The target is an RNA polymerase sigma subunit from Planctomycetota, possibly a single domain of it, with the sequence: MADELIVRLVLRAQAGDRAAFNELAVEFRPMVMGTIQRRIRNTSEAEEVSQDVFLRAFRKLFQLQQPETFPSWLQQIADRLALNRIQRQPRERMIDGDCLESVDQPTEQPLTQLLREEEAEQLHECLKLLPELDRSTLWAFYFEGCSLLEMAEQFDRPVGTIKRRLHTARGRLRDVINGLQPA

The starting design is a 72-residue minibinder with the sequence: PSLLERTLRRLQAAKAAGRDPGGEQGIRDAAMALSDVEFVDDDDEADRWVDEFRAIYSDEDWARVVAVNRNL

A model of the two together, with the target as the first chain:
């Protein structure tokens, strides 16, 4: 799957297009299974972990600010969940620690630093078709790499308002992107 | 209970006991828990979570939480 297609599918899935996420899941399922099975030999157990990987990926996809890193991001989730499965004992009650284990993340760059110049120009043209509020909201999140907390400060609005603005803007971006794609 | 709730309670308890919630681990724990705020369906609830964590920290330490959260 070409890097341009991955970025477009991730942006569509982030905007609520479930078919786009399903395409990503089908493409990357072998990689996820391969990652899990380095730690878990039992195929039935590995399939259970794989289902959990894609469920978590779907729920956290809105936090991925660099769509081109989706493959490595997904692999990190797979490795983390496989490790957690090995460390848990089915008969042990609970783990006293409530902290997630710290994962050393690869340093992630803002979207514009990782996209090819042609792909960045295409995305910029789609953004120009959006209302100014939607464009500035998406720009802060995807190109400046701002977190929700930073955006709340930048726009002087509560996080709940920022979340709502991102949801609206992503839907409008999906519509623009789909309008540019041949049937 | 959610990661947000467990982490908040632990950090509040540490502060009440006179321990520094702004140590490296406390900052990382807050930042990781706050990454889940996007999954909170009720926007007012999301704002309450952010407000509760914000209240734990000085302005300087909160800036560190935000910086770590950005990189997750």
């Amino acid at each position: 799957m070409a890097d341009e297609l991955i970025v477009r599918l991730v942006l569509r899935a982030q905007a609520g297009d479930r078919a786009a996420f399903n395409e990503l899941a089908v493409e990357f399922r072998p990689m996820v299974m391969g990652t899990i099975q380095r730690r878990i030999r039992n195929t039935s157990e590995a399939e259970e972990v794989s289902q959990d990987v894609f469920l978590r990926a779907f729920r956290k996809l809105f936090q991925l600010q660099q769509p081109e890193t989706f493959p490595s991001w997904l692999q990190q989730i797979a490795d983390r969940l496989a490790l957690n499965r090995i460390q848990r004992q089915p008969r042990e009650r609970m783990i006293d620690g409530d902290c997630l284990e710290s994962v050393d993340q690869p340093t992630e760059q803002p979207l514009t630093q990782l996209l090819r110049e042609e792909e960045a120009e295409q995305l910029h043209e789609c953004l120009k078709l959006l209302p100014e509020l939607d464009r500035s909201t998406l720009w802060a999140f995807y190109f400046e790499g701002c977190s929700l907390l930073e955006m709340a400060e930048q726009f002087d609005r509560p996080v709940g308002t920022i979340k709502r603005r991102l949801h609206t803007a992503r839907g409008r971006l999906r519509d623009v992107i789909n309008g540019l794609q041949p049937a | 209970p959610s990661l947000l709730e467990r982490t908040l309670r632990r950090l509040q308890a540490a502060k009440a006991a006179g321990r520094d919630p702004g140590g490296e681990q406390g900052i990382r724990d807050a930042a990781m828990a706050l990454s889940d705020v996007e999954f909170v369906d009720d926007d007012d609830e999301a704002d309450r979570w952010v407000d509760e964590f914000r209240a734990i920290y000085s302005d300087e330490d909160w800036a560190r939480v935000v910086a770590v959260n950005r990189n997750l």

The site is largely helical and joins two separate stretches of the target. In one, target Leu149 lies against binder Leu34, Val50, Trp62, Val66 and Asn69, while binder Asp43 forms salt bridges with target Lys163 and Arg164. In the other, target Arg59, Lys60, Phe62 and Gln63 meet the binder's second helix. All structures and effects on binding described here are computed, not measured. Each mutant is compared with the parent sequence, the best design up to that point.

The binder with F39Y, at the end of helix 2, is predicted to match the starting design. Binder Phe39 rests against target Arg59 and Lys60, whereas tyrosine hydrogen-bonds to their backbone and lies against Arg59 and Phe62. The new bonds may only repay the cost of taking a hydroxyl out of water. The swap is not kept.

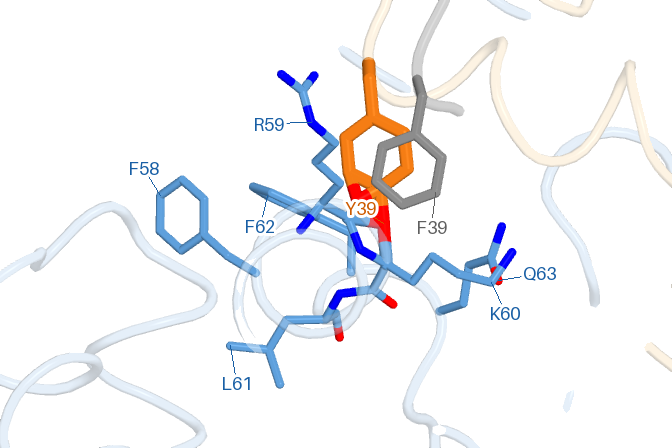
F39Y beside target residues Phe58 to Gln63, with the old side chain in gray, the new one in orange and the target in blue. Here and below, any dashes link polar atoms that lie close in one sampled model; the description keeps to bonds found in a majority of the models.

Predicted binding after L72Y, at the binder's C-terminus, is stronger. Leu72 has no stable partner, while Tyr72 makes a backbone hydrogen bond with target Lys60. The binder also shifts, and its Glu38 leaves target Phe62, so the gain may reflect the overall placement more than any single bond. This mutant becomes the parent sequence.

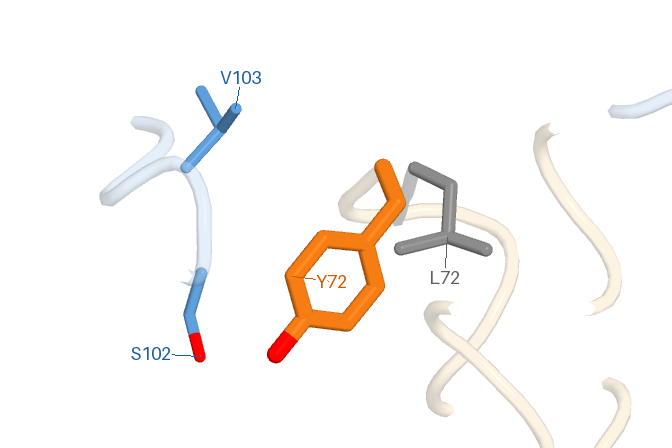
L72Y with target Ser102 and Val103.

Per the model, S35Y in helix 2 probably impairs recognition of the target severely. Binder Ser35 only grazes target Lys60 and Arg80, and the mutant cannot be placed reliably. Tyrosine may be hard to accommodate here in this parent sequence, but there are no dependable contacts to show why.

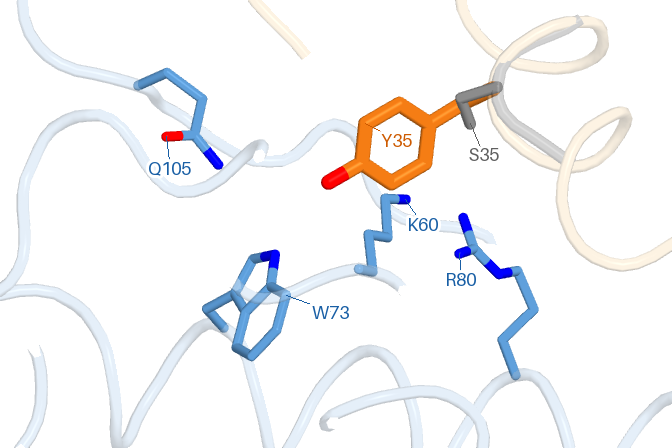
S35Y overlaid on the parent pose, near target Lys60, Trp73, Arg80 and Gln105.

The computed result for D47A, in helix 3, is a large setback. Binder Asp47 hydrogen-bonds to the backbone of target Val159 and Gly160 at the start of a helix, where exposed amide groups suit a carboxylate. Alanine cannot cap a helix end this way, which probably explains why no reliable binding mode emerges.

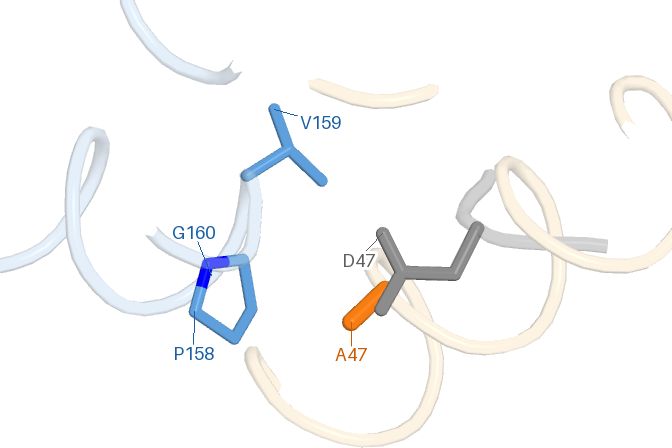
D47A with target Pro158, Val159 and Gly160.

The binder with L34F, in helix 2, is predicted to underperform the parent sequence. Both side chains contact target Leu149, but in the mutant binder Val50 loses its own contact with that residue. The larger ring may disturb the fit around Leu149, at a cost exceeding the value of renewed contacts with target Phe62 and Gln63.

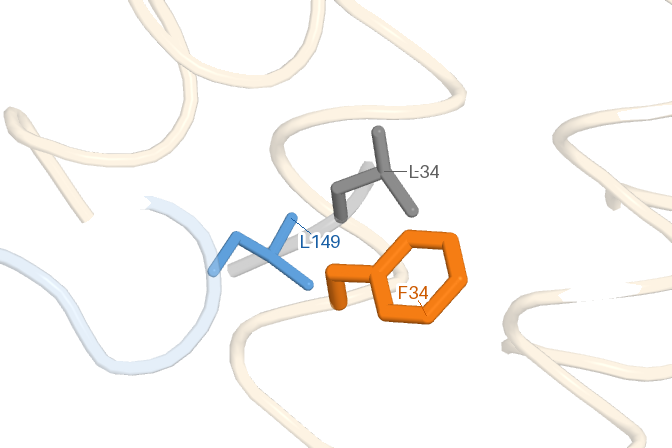
L34F with target Leu149.

Modelled binding after M32Y, also in helix 2, is weaker. Met32 has no lasting contact, and tyrosine merely brushes target Arg56. The binder moves, so that its Glu38 regains target Phe62 while its Phe39 and Ala46 leave target Arg56 and Lys163, respectively. The ring appears to offer too little in exchange.

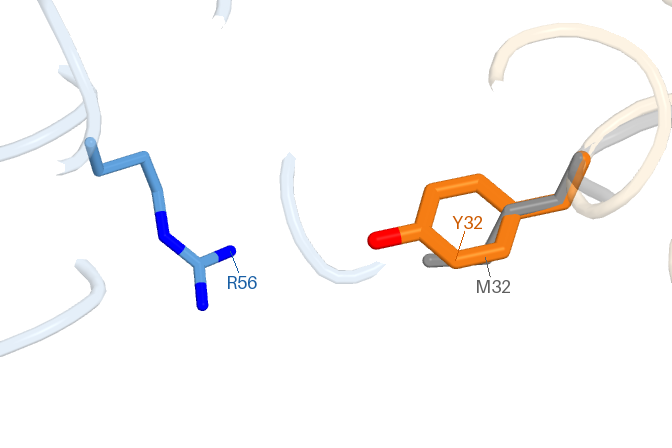
M32Y near target Arg56, with the parent binder overlaid on the new pose.

Per the model, V37D in helix 2 probably leaves recognition of the target intact. Binder Val37 lightly touches target Val159 and Lys163, whereas aspartate, in a shifted pose, lies against target Lys60. Binder Asp36 and Phe39 gain contact with target Leu148, and Phe39 trades target Arg56 for Val159, but binder Glu38 loses Leu148 and Lys163. These changes seem to cancel, and Val37 stays.

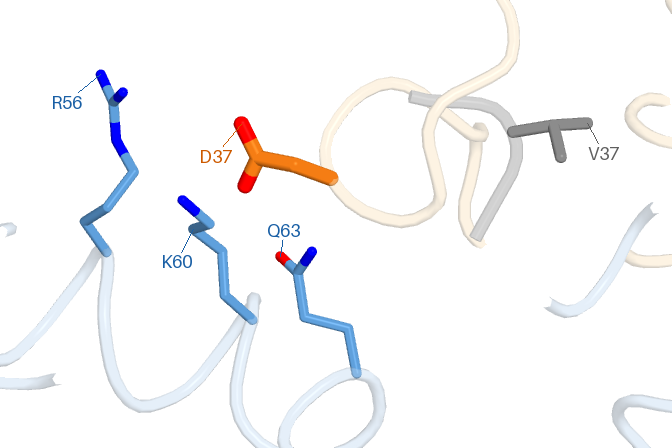
V37D near target Arg56, Lys60 and Gln63, with the parent binder overlaid on the new pose.

For N69D, in helix 4, the prediction is a major setback. Binder Asn69 hydrogen-bonds to target Ser147 and sits against Leu149, while the mutant has no well-defined placement. Aspartate keeps the shape but removes a hydrogen-bond donor and puts a charge beside a hydrophobic patch. Either change could be responsible.

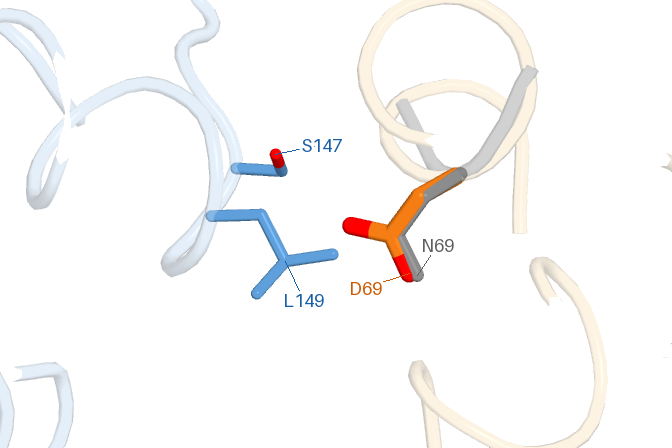
N69D overlaid on the parent pose, beside target Ser147 and Leu149.

The binder with F39Y/V50W is expected to fall far short of the parent sequence. In the parent, Phe39 contacts target Arg56, and Val50 in helix 3 fits against target Leu149 and Val159. The mutant yields no trustworthy complex. Since F39Y alone is neutral in the starting design, crowding by tryptophan is the likelier cause, although V50W is not tested separately.

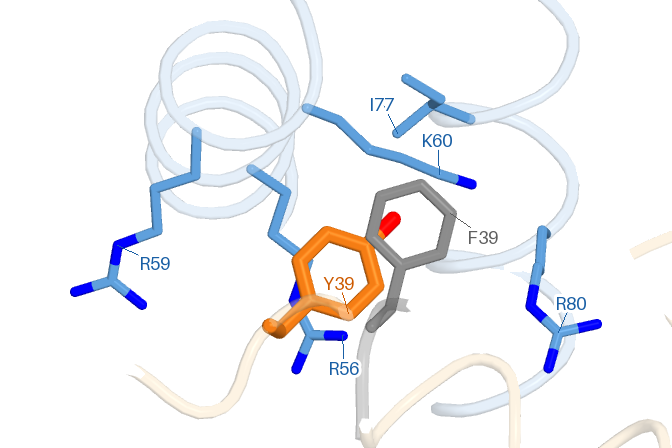
The F39Y swap of F39Y/V50W, with target Arg56, Arg59, Lys60, Ile77 and Arg80.

Computed binding after E38K/F39W is about the same. Binder Glu38 contacts target Leu148 and makes a backbone hydrogen bond with Lys163, whereas lysine lies against target Phe62 and Gln63. The ring at position 39 moves from target Arg56 to Arg59, Lys60 and Phe62. As the pose shifts, target Lys163 gains a backbone bond with binder Val37 and loses binder Ala46. One arrangement apparently replaces another of similar worth, and neither swap is kept.

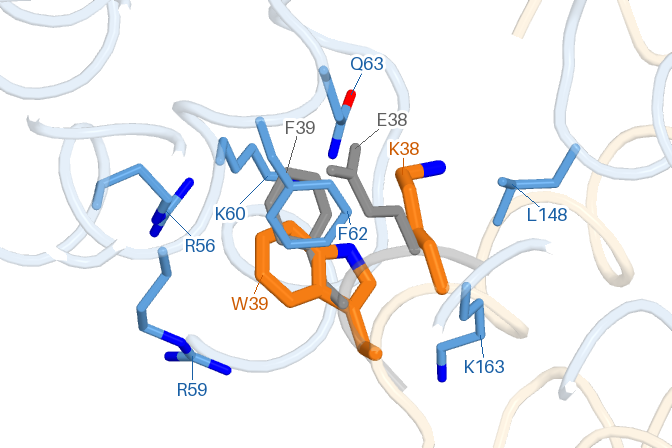
E38K/F39W with target Arg56, Arg59, Lys60, Phe62, Gln63, Leu148 and Lys163.

According to the model, L34K probably does great harm to recognition of the target. Binder Leu34 helps cover target Leu149, and with lysine there the binder finds no convincing position. A charged group is costly to bury against a hydrocarbon. Together with L34F, this suggests that the position needs both nonpolar character and a leucine-like size.

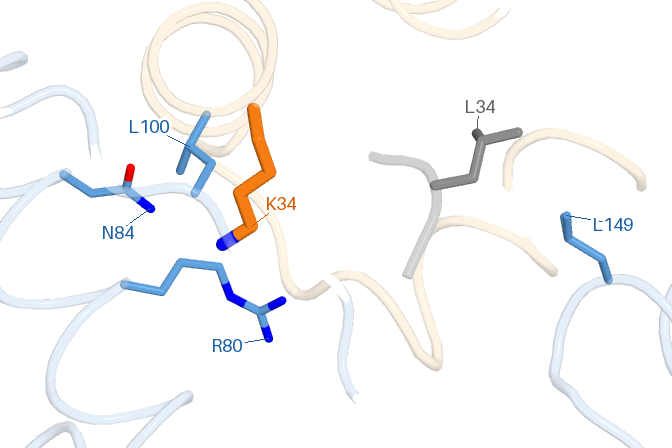
L34K overlaid on the parent pose, near target Arg80, Asn84, Leu100 and Leu149.

In the prediction, D47V/W62G amounts to a severe setback. The swaps remove the carboxylate that bonds to target Val159 and Gly160 and the helix 4 ring that rests on target Leu149, and no dependable pose remains. D47A suggests that losing Asp47 could suffice, so the share due to glycine, which also tends to destabilize helices, is unknown.

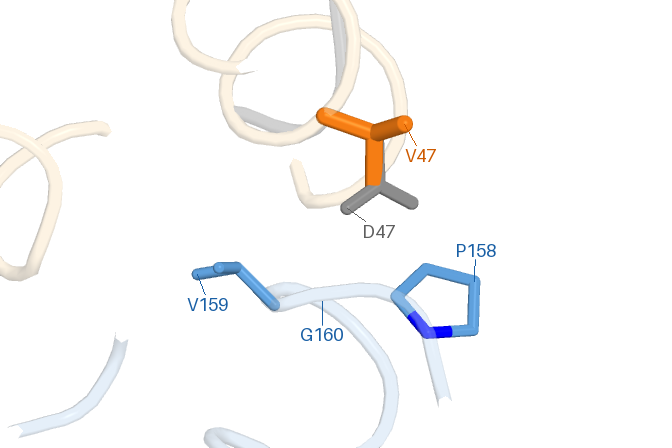
The D47V swap of D47V/W62G overlaid on the parent pose, with target Pro158, Val159 and Gly160.

The binder with Y72F is predicted to be on a par with the parent sequence. The backbone hydrogen bond with target Lys60 disappears, and phenylalanine finds no stable partner. Neither that bond nor the hydroxyl seems essential, and the contacts do not explain why an aromatic residue fares better than leucine. Tyr72 is retained.

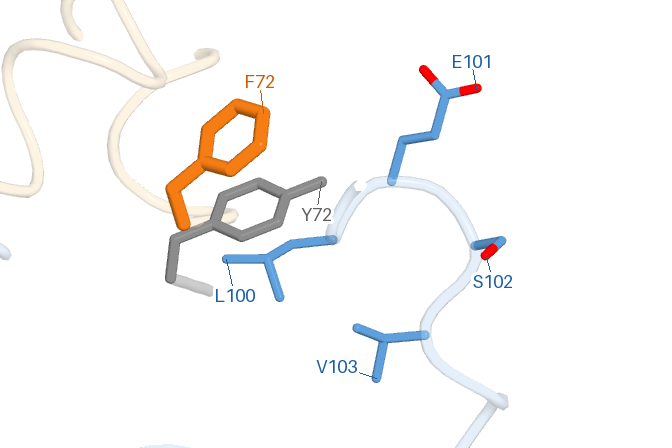
Y72F with target Leu100, Glu101, Ser102 and Val103.

Binding after M32F/A46R is computed to be much weaker. Binder Met32 has no steady partner, Ala46 in helix 3 lies against target Lys163, and the mutant's placement is uncertain. Arginine could crowd and repel that lysine. However, M32Y shows that a ring at position 32 can also be unfavorable, so neither swap can be singled out.

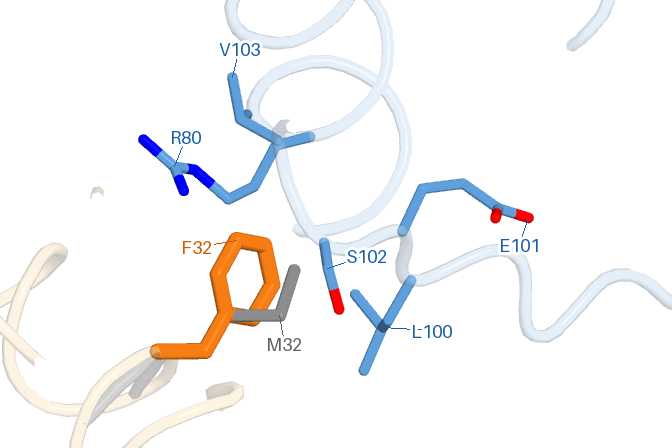
The M32F swap of M32F/A46R overlaid on the parent pose, with target Arg80 and Leu100 to Val103.

Per the model, F39Y/N71L probably enhances recognition of the target. Where Phe39 simply rests on target Arg56, Tyr39 hydrogen-bonds to it, contacts Asn84 and Arg88, and makes a backbone bond with Arg88. In helix 4, Asn71 only skims target Gln105, whereas Leu71 lies against Gln63 and makes a backbone bond with Trp73. Binder Asp41 also gains a salt bridge with target Arg88, and binder Val37 and Arg70 gain backbone bonds with target Lys163 and Lys60, respectively. Neither swap is tested alone in this background, so the credit cannot be divided. Both enter the parent sequence.

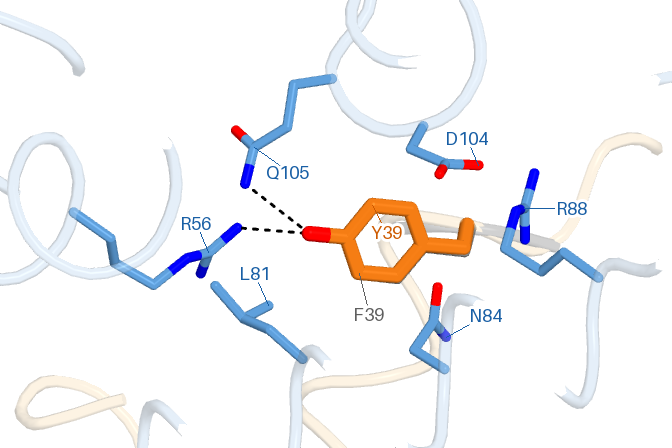
The F39Y swap of F39Y/N71L near target Arg56, Leu81, Asn84 and Arg88, with the previous binder overlaid on the new pose.

The modelled outcome of E38L is a large setback. Binder Glu38 now forms a salt bridge with target Arg56 in addition to its contacts with Leu148 and Lys163, and the leucine mutant cannot be positioned with confidence. Losing that bridge is a plausible cause. Lysine is tolerated in E38K/F39W, whose parent lacks the bridge, so the need may depend on background or extend to long polar side chains generally.

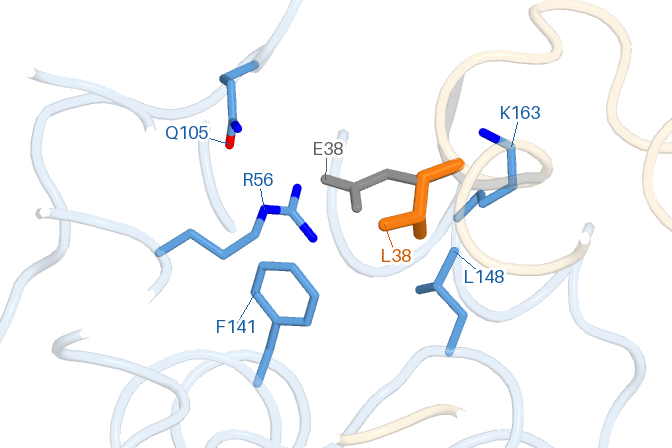
E38L overlaid on the parent pose, with target Arg56, Gln105, Phe141, Leu148 and Lys163.

The binder with S35F is predicted to outbind the parent sequence by a wide margin. Ser35 scarcely reaches target Arg80, whereas phenylalanine settles against Arg56, Arg80 and Leu81. Leucine and the long arginine side chains offer good surfaces for a ring. This apparently outweighs the loss of binder Tyr39's packing with target Arg88, Arg70's with target Gln63, and Asn69's hydrogen bond to target Ser147. The contrast with S35Y could reflect the hydroxyl, the intervening F39Y/N71L swaps, or both. S35F is kept.

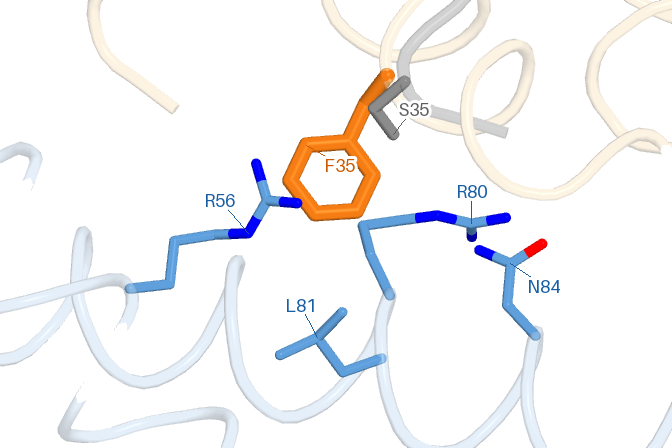
S35F with target Arg56, Arg80, Leu81 and Asn84.

The best design overall carries S35F/F39Y/N71L/L72Y, has a confidently modelled interface and is predicted to bind far better than the starting design. Its sequence is: PSLLERTLRRLQAAKAAGRDPGGEQGIRDAAMALFDVEYVDDDDEADRWVDEFRAIYSDEDWARVVAVNRLY

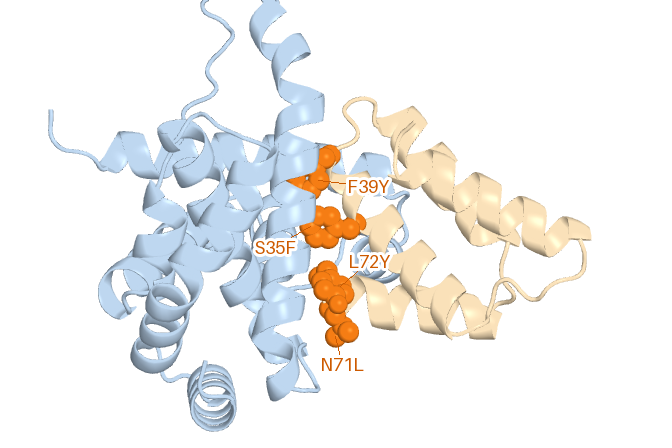
The final complex, with the target in pale blue, the binder in pale orange and the side chains changed by S35F/F39Y/N71L/L72Y as orange spheres.

The predictions favor a binder that encloses target Leu149 with closely fitted, uncharged side chains, here Leu34, Val50, Trp62, Val66 and Asn69. Beside this patch, they favor Asp47 to cap the target backbone at Val159 and Gly160. Acidic residues complement the target's arginines, with binder Asp36, Glu38, Asp41 and Asp43 pairing with Arg80, Arg56, Arg88 and Arg164, respectively, although only Glu38 among them is probed by a swap.

The predicted gains come from extending this core. They favor phenylalanine at binder position 35 against target Arg56, Arg80 and Leu81, the combination of Tyr39 and Leu71, and an aromatic residue at position 72, where tyrosine finally lies against target Trp73 and Gln76. They disfavor charge at binder positions 34 and 69, a larger ring at 34, removal of Asp47, leucine at 38 and, in the background tested, tyrosine at 32 or 35. Bulky residues at 46 or 50 and glycine at 62 are also suspect, though seen only in double mutants. Because the binder can shift as a whole, a new contact is best judged alongside those it displaces.